The target was the putative pterin-4-alpha-carbinolamine dehydratase from Bradymonadales.

Target sequence: MPPALLDDSTIDARLKLLTGWRRDGDAIKRELLFDSFPDAIAFINRIAPLADAADHHPELFNVYNRVELTLTTHDAGGLTSNDFDLAEAINTVVD

Starting minibinder sequence: SSPFPRLNRILKAIGNLFADNPEPSAEVIEELKKYVKEGKERIKELEKMDLSEEDKAILEKFKRLLAPFERMLNRAIEKKKAQ

This is the structural model for those sequences.
Amino acid sequence: MPPALLDDSTIDARLKLLTGWRRDGDAIKRELLFDSFPDAIAFINRIAPLADAADHHPELFNVYNRVELTLTTHDAGGLTSNDFDLAEAINTVVD
Amino acid sequence: SSPFPRLNRILKAIGNLFADNPEPSAEVIEELKKYVKEGKERIKELEKMDLSEEDKAILEKFKRLLAPFERMLNRAIEKKKAQ
């Protein structure tokens, strides 16, 4: 059973304490820049098991040293606690 | 001065353990249990302090992060039992 959609006031409160992420409609996004392509790929490989452990997964975009993460809960049609929980967990491993 | 550096280090240790261990061994699971326990103990200490409103909000963020980490740990434990 998917968690419930968050209202705007809850989204705003969660975002205030979520370094580096921004809201884009029904999703939250974070852009990360690395020193090199191998560093970008290494980061992606580190967050993959984190996402699996959380049973929630981002959309991943990568060009050279740039990675963009997008979190939304497709089954709910928007943002849920799962999106923010994973974004916060990802932030613990960002250098 | 911030009261959060120790709790922040605990939570980063948990995140890094999950990131570096896709299928945690029994030894890694015990290490995760230790950090989750330490995180809970530190949160209880912080809840007894006379924190500013800003620091109360930061504490709630850390509590929200520890809860999903504990759920992730419990799932890892259940997967190990099924093997």

All structures were computed, and every statement about binding rests on a prediction for the interface rather than a measurement.

## Trial 1: L65F and R75Y

Together, L65F and R75Y made predicted binding much weaker than for the starting design, which remained the baseline. In binder helix 3, L65 had rested against target E88 and A89, while R75 had hydrogen-bonded to the backbone of target A53 and touched D55. The variant could not be placed reliably, and neither substitution could be blamed individually.

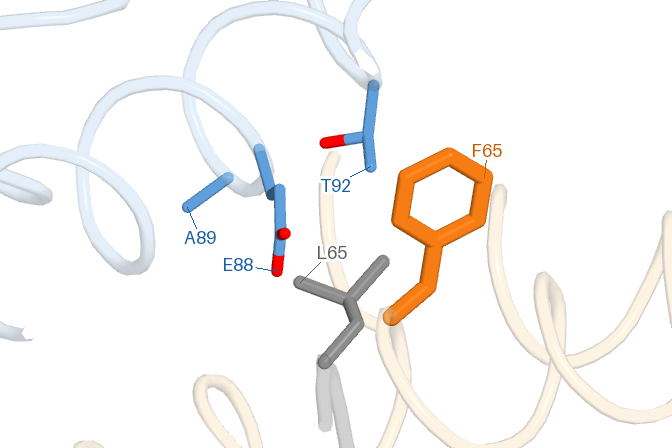
L65F with target E88, A89 and T92, showing the old side chain in gray, the new one in orange and target residues in blue. In every panel, a dashed line is a polar contact in that particular model; the text follows the consensus of the predictions, so the two can differ.

## Trial 2: R71V

R71V left predicted binding about the same and was not kept. The arginine, in helix 3, had formed a salt bridge with target D85, whereas valine made no lasting contact, suggesting that the bridge was dispensable here.

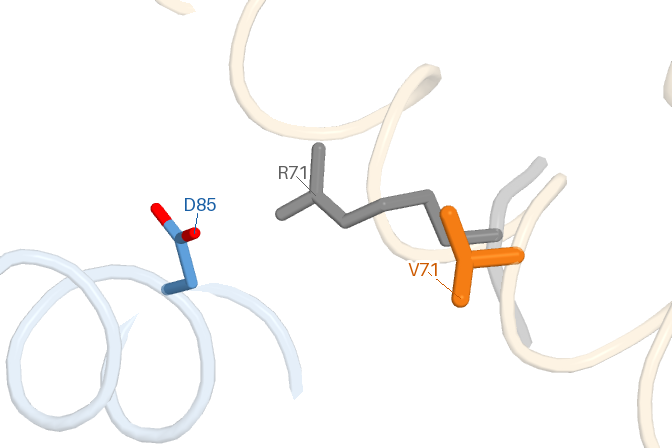
R71V beside target D85.

## Trial 3: K12L

With K12L, the design was far less likely to bind, by the model. The lysine in helix 1 had lain against target T92, and the variant had no reliable placement. Leucine is branched and uncharged, so lysine's reach or charge may have mattered.

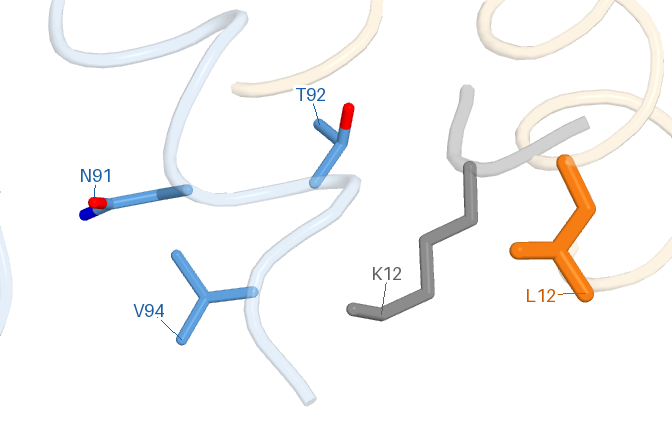
K12L with target N91, T92 and V94.

## Trial 4: M72L

Predicted binding was weaker after M72L. From helix 3, methionine had spanned target L50, A53 and A54, but leucine reached only A53. Binder R64 gained a salt bridge with target E88, while binder K12 lost contact with target T92. The longer, more flexible methionine probably fitted this nonpolar patch better.

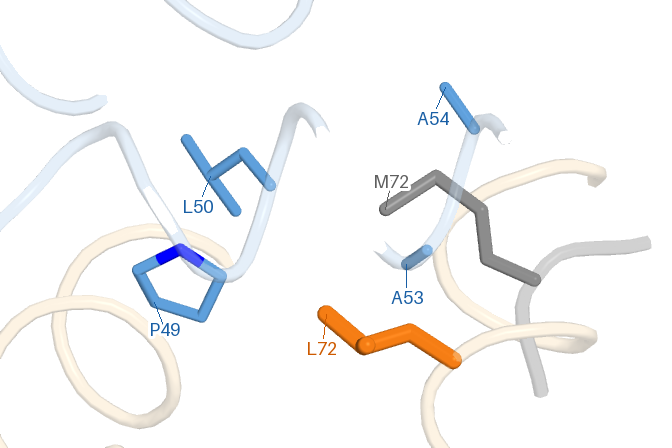
M72L with target P49, L50, A53 and A54.

## Trial 5: R75N

The R75N variant was about as likely to bind as the baseline, by the model, and was not adopted. Asparagine only grazed target A53, giving up arginine's hydrogen bond to that backbone and its contact with target D55. Those interactions apparently contributed little.

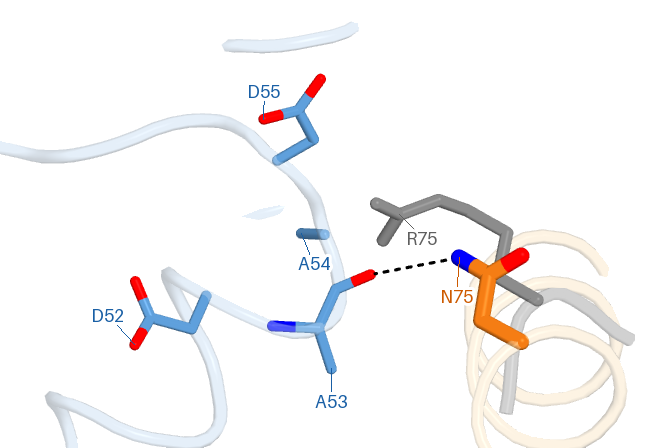
R75N with target D52, A53, A54 and D55.

## Trial 6: K61F

K61F made no appreciable difference to predicted binding, so the starting design stayed the baseline. The helix 3 lysine had touched target L17, and phenylalanine touched both L17 and E88. The ring was accommodated, but its added contact brought no evident benefit.

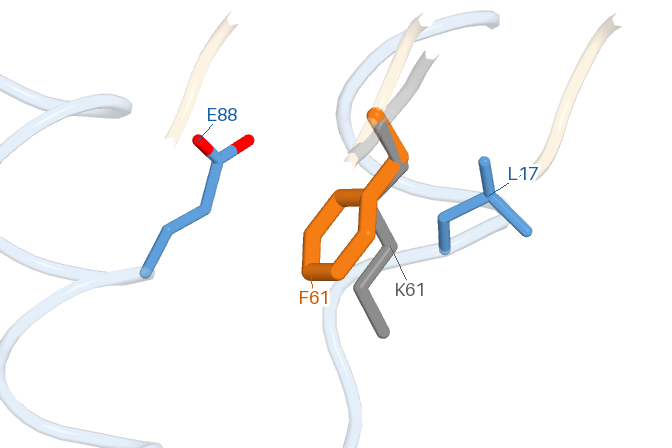
K61F with target L17 and E88.

## Trial 7: F62N and K80R

The pair F62N and K80R strengthened predicted binding, and both were carried into a new baseline. Neither helix 3 position contacted the target consistently before or after, so the contacts did not explain the gain. Neither substitution was tested alone.

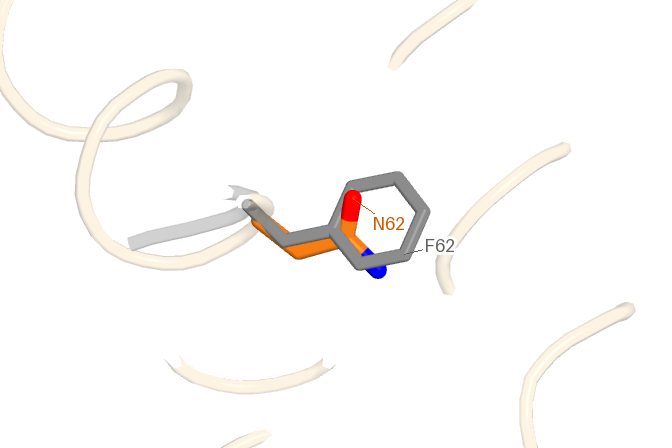
F62N, with no target residue near enough to be drawn.

## Trial 8: R71L

R71L made the design less likely to bind than the new baseline, by the model. The salt bridge with target D85 disappeared, and leucine formed no persistent contact in its place. Because valine had lost the same bridge without penalty, that loss alone was an insufficient explanation; the side chain or the changed baseline may have made the difference.

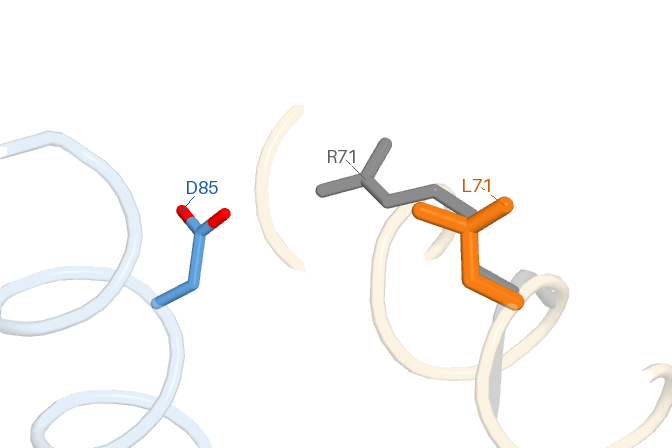
R71L beside target D85.

## Trial 9: L65F

On its own, L65F greatly weakened predicted binding. Leucine had fitted against target E88 and A89, whereas phenylalanine yielded no dependable complex, perhaps because its ring was too bulky for that helix surface. This substitution could therefore have accounted for trial 1, although the effect of R75Y remained unknown.

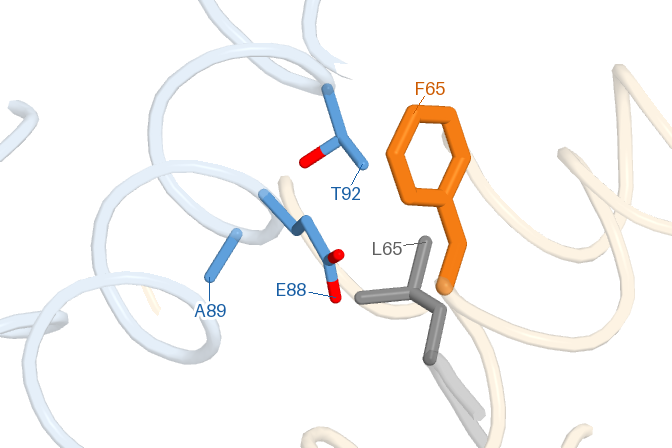
L65F with target E88, A89 and T92.

## Trial 10: A19G

A19G left the design much less likely to bind, by the model. Alanine in helix 1 had sat against target R46, and the glycine variant could not be positioned with confidence. Removing the methyl group may have both cost that contact and loosened the binder's helix.

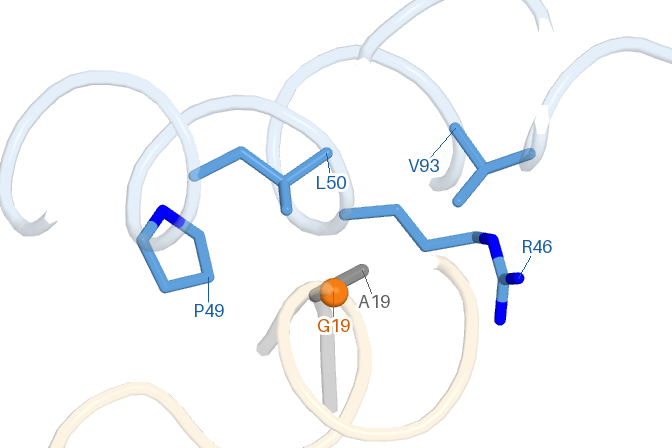
A19G with target R46, P49, L50 and V93.

## Trial 11: A19R and R75M

Predicted binding was far weaker when A19R was combined with R75M. Binder A19 had met target R46, and binder R75 had met target A53 and D55, but no trustworthy arrangement emerged for the variant. A large positive side chain beside target R46 could cause crowding and repulsion, although this trial did not separate the two substitutions.

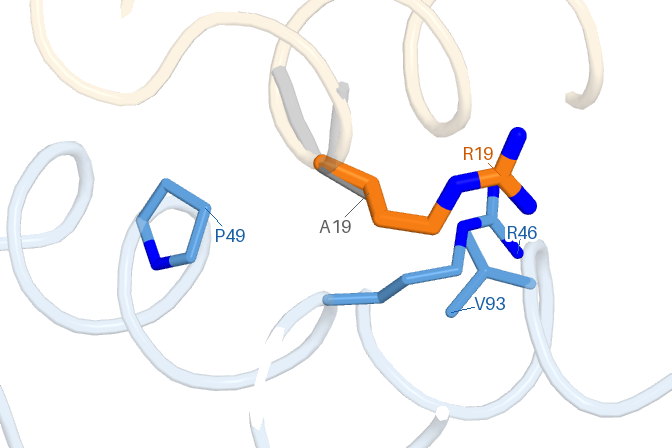
A19R, with the variant laid onto the earlier design's pose, near target R46, P49 and V93.

## Trial 12: L11Y and G15Y

Introducing L11Y and G15Y made binding far less likely, by the model. In helix 1, L11 had only brushed target T92, and G15 had lightly touched target L50, T92 and V93. With two tyrosines, the binder's placement became uncertain. Their bulk may have held the helix away from the target, but their individual effects were unresolved.

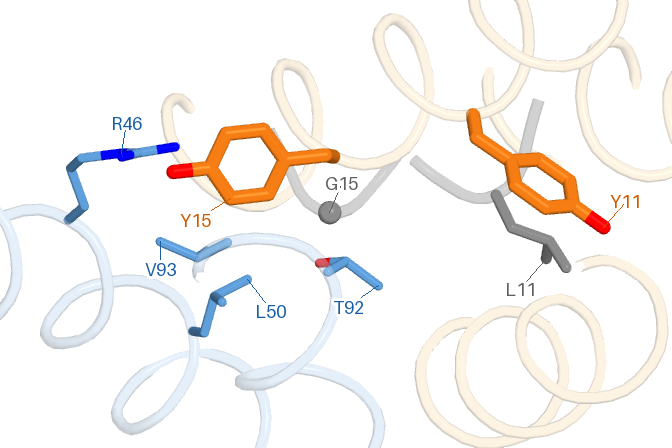
G15Y and L11Y with target R46, L50, T92 and V93.

## Trial 13: P22M and R75F

P22M with R75F gave much weaker predicted binding. In a binder loop, methionine retained proline's contact with target P49 and added target A48. Phenylalanine at binder position 75 lost the interactions with target A53 and D55 and established no others. The extra loop contact evidently did not ensure a better interface.

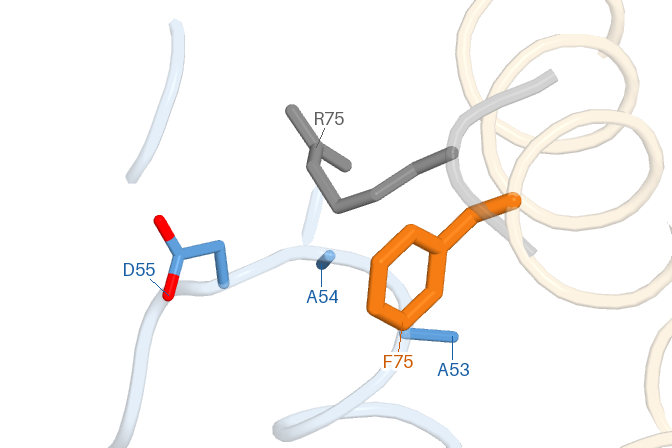
R75F with target A53, A54 and D55.

## Trial 14: G15A

G15A weakened predicted binding. Where glycine had skimmed target L50, T92 and V93, alanine pressed against T92. Elsewhere, binder F18 lost target L50 and binder F69 lost target T92. Even a methyl group seemed to act as a wedge here, consistent with the crowding proposed for tyrosine.

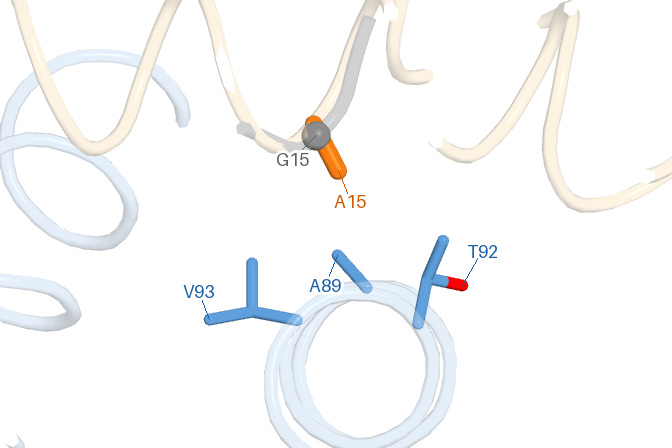
G15A with target A89, T92 and V93.

## Trial 15: R75F

By the model, R75F alone made the design less likely to bind. Phenylalanine again replaced none of arginine's interactions with target A53 and D55, and binder F18 also lost contact with A53. Since asparagine had been tolerated, a nonpolar ring near this polar site seemed a likelier cause than the missing hydrogen bond. The larger decline in trial 13 suggested that P22M had added to the harm.

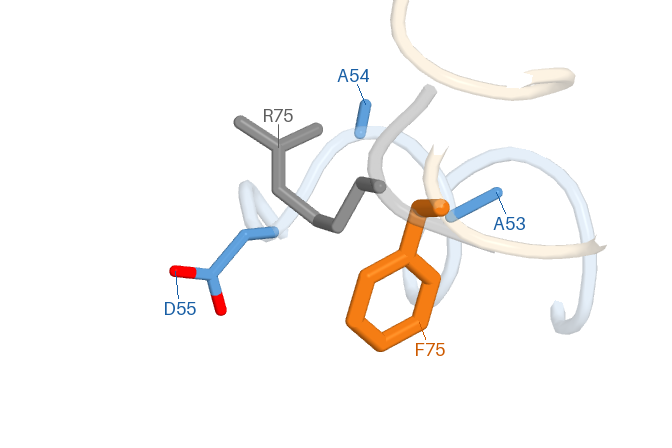
R75F beside target A53, A54 and D55.

## Trial 16: A19L and K79L

With A19L and K79L, predicted binding became much weaker. Binder A19 had contacted target R46, while K79 in helix 3 had scarcely reached target D52. The variant produced no reliable complex. Crowding at position 19 was plausible, but a contribution from K79L could not be excluded.

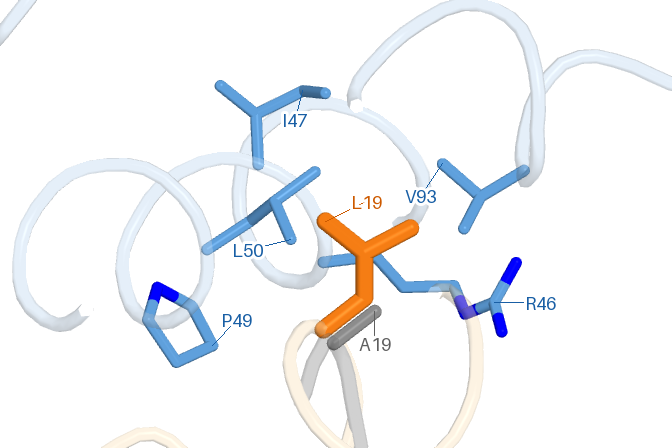
A19L, with the variant laid onto the earlier design's pose, near target R46, I47, P49, L50 and V93.

## Trial 17: P68V

P68V made predicted binding much stronger and joined F62N and K80R in the baseline. Proline and valine both lay against target D85, so no new partner accounted for the gain. Proline lacks the backbone amide hydrogen needed for regular helical bonding, and replacing it may have steadied helix 3 between the interface residues L65 and M72.

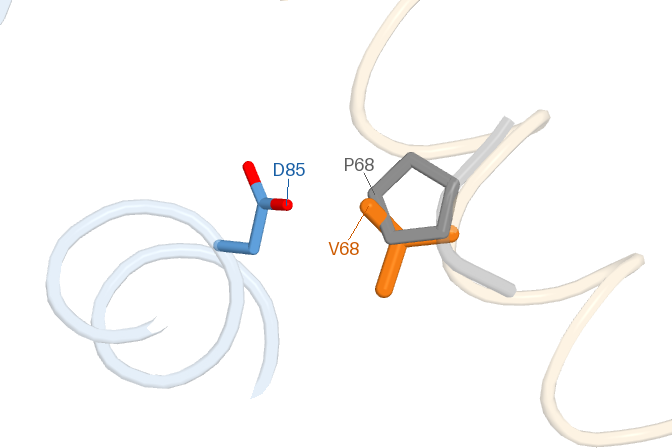
P68V beside target D85.

## Trial 18: A19I

The A19I variant was far less likely to bind than the updated baseline, by the model. Isoleucine kept alanine's contact with target R46 and also reached target V93. However, binder D20 lost its salt bridge with target R46, and binder K12 lost target T92. The larger side chain probably displaced helix 1, in keeping with the results for the variants carrying arginine or leucine here.

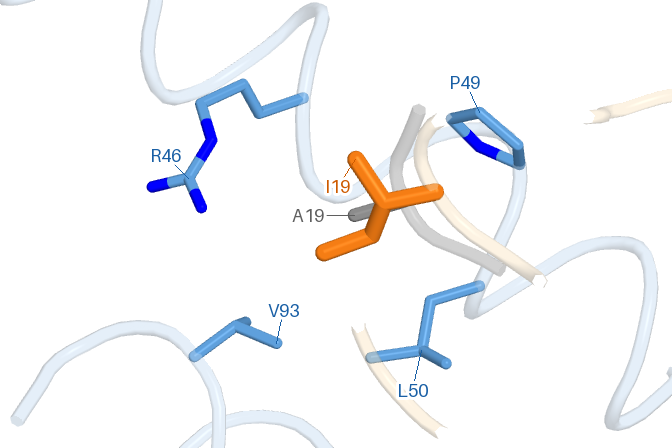
A19I with target R46, P49, L50 and V93.

## Final design and target preferences

The best design came from trial 17 and carried F62N, P68V and K80R. Its interface was confidently modelled, and its predicted binding was much stronger than that of the start.

Final sequence: SSPFPRLNRILKAIGNLFADNPEPSAEVIEELKKYVKEGKERIKELEKMDLSEEDKAILEKNKRLLAVFERMLNRAIEKRKAQ

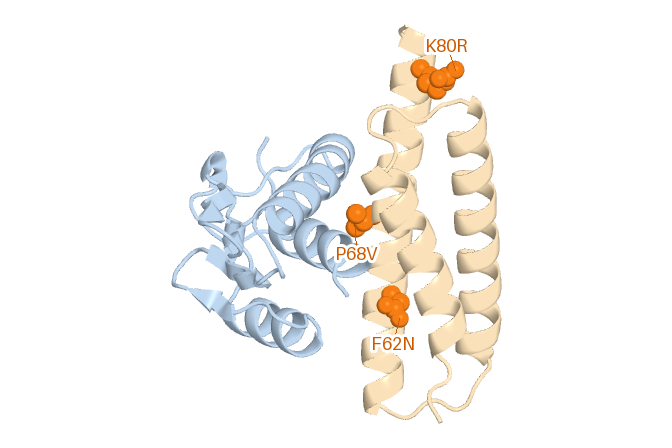
The whole final complex, with the target in pale blue, the binder in pale orange and side chains that differ from the start as orange spheres.

In the final model, binder helix 1 engaged target R46 through a hydrogen bond from N16, a salt bridge from D20 and packing by A19. Binder F18 and M72 covered the nonpolar patch around target L50 and A53, while binder L65 and F69 lay along the target helix bearing E88, A89 and T92. Binder N16, D20, F18 and F69 were never varied, so their importance was inferred only from contacts.

The predictions favored small side chains where binder helix 1 approached the target: glycine at 15 and specifically alanine at 19. They also favored lysine over leucine at 12, leucine over phenylalanine at 65, methionine over leucine at 72 and valine over proline at 68, along with N62 and R80 as a pair. Binder positions 61, 71 and 75 tolerated phenylalanine, valine and asparagine, respectively, although leucine at 71 and phenylalanine at 75 were disfavored. Overall, the predictions favored an uninterrupted helix 3 and avoiding extra bulk at binder positions 15, 19 and 65, even where a larger side chain offered a new contact.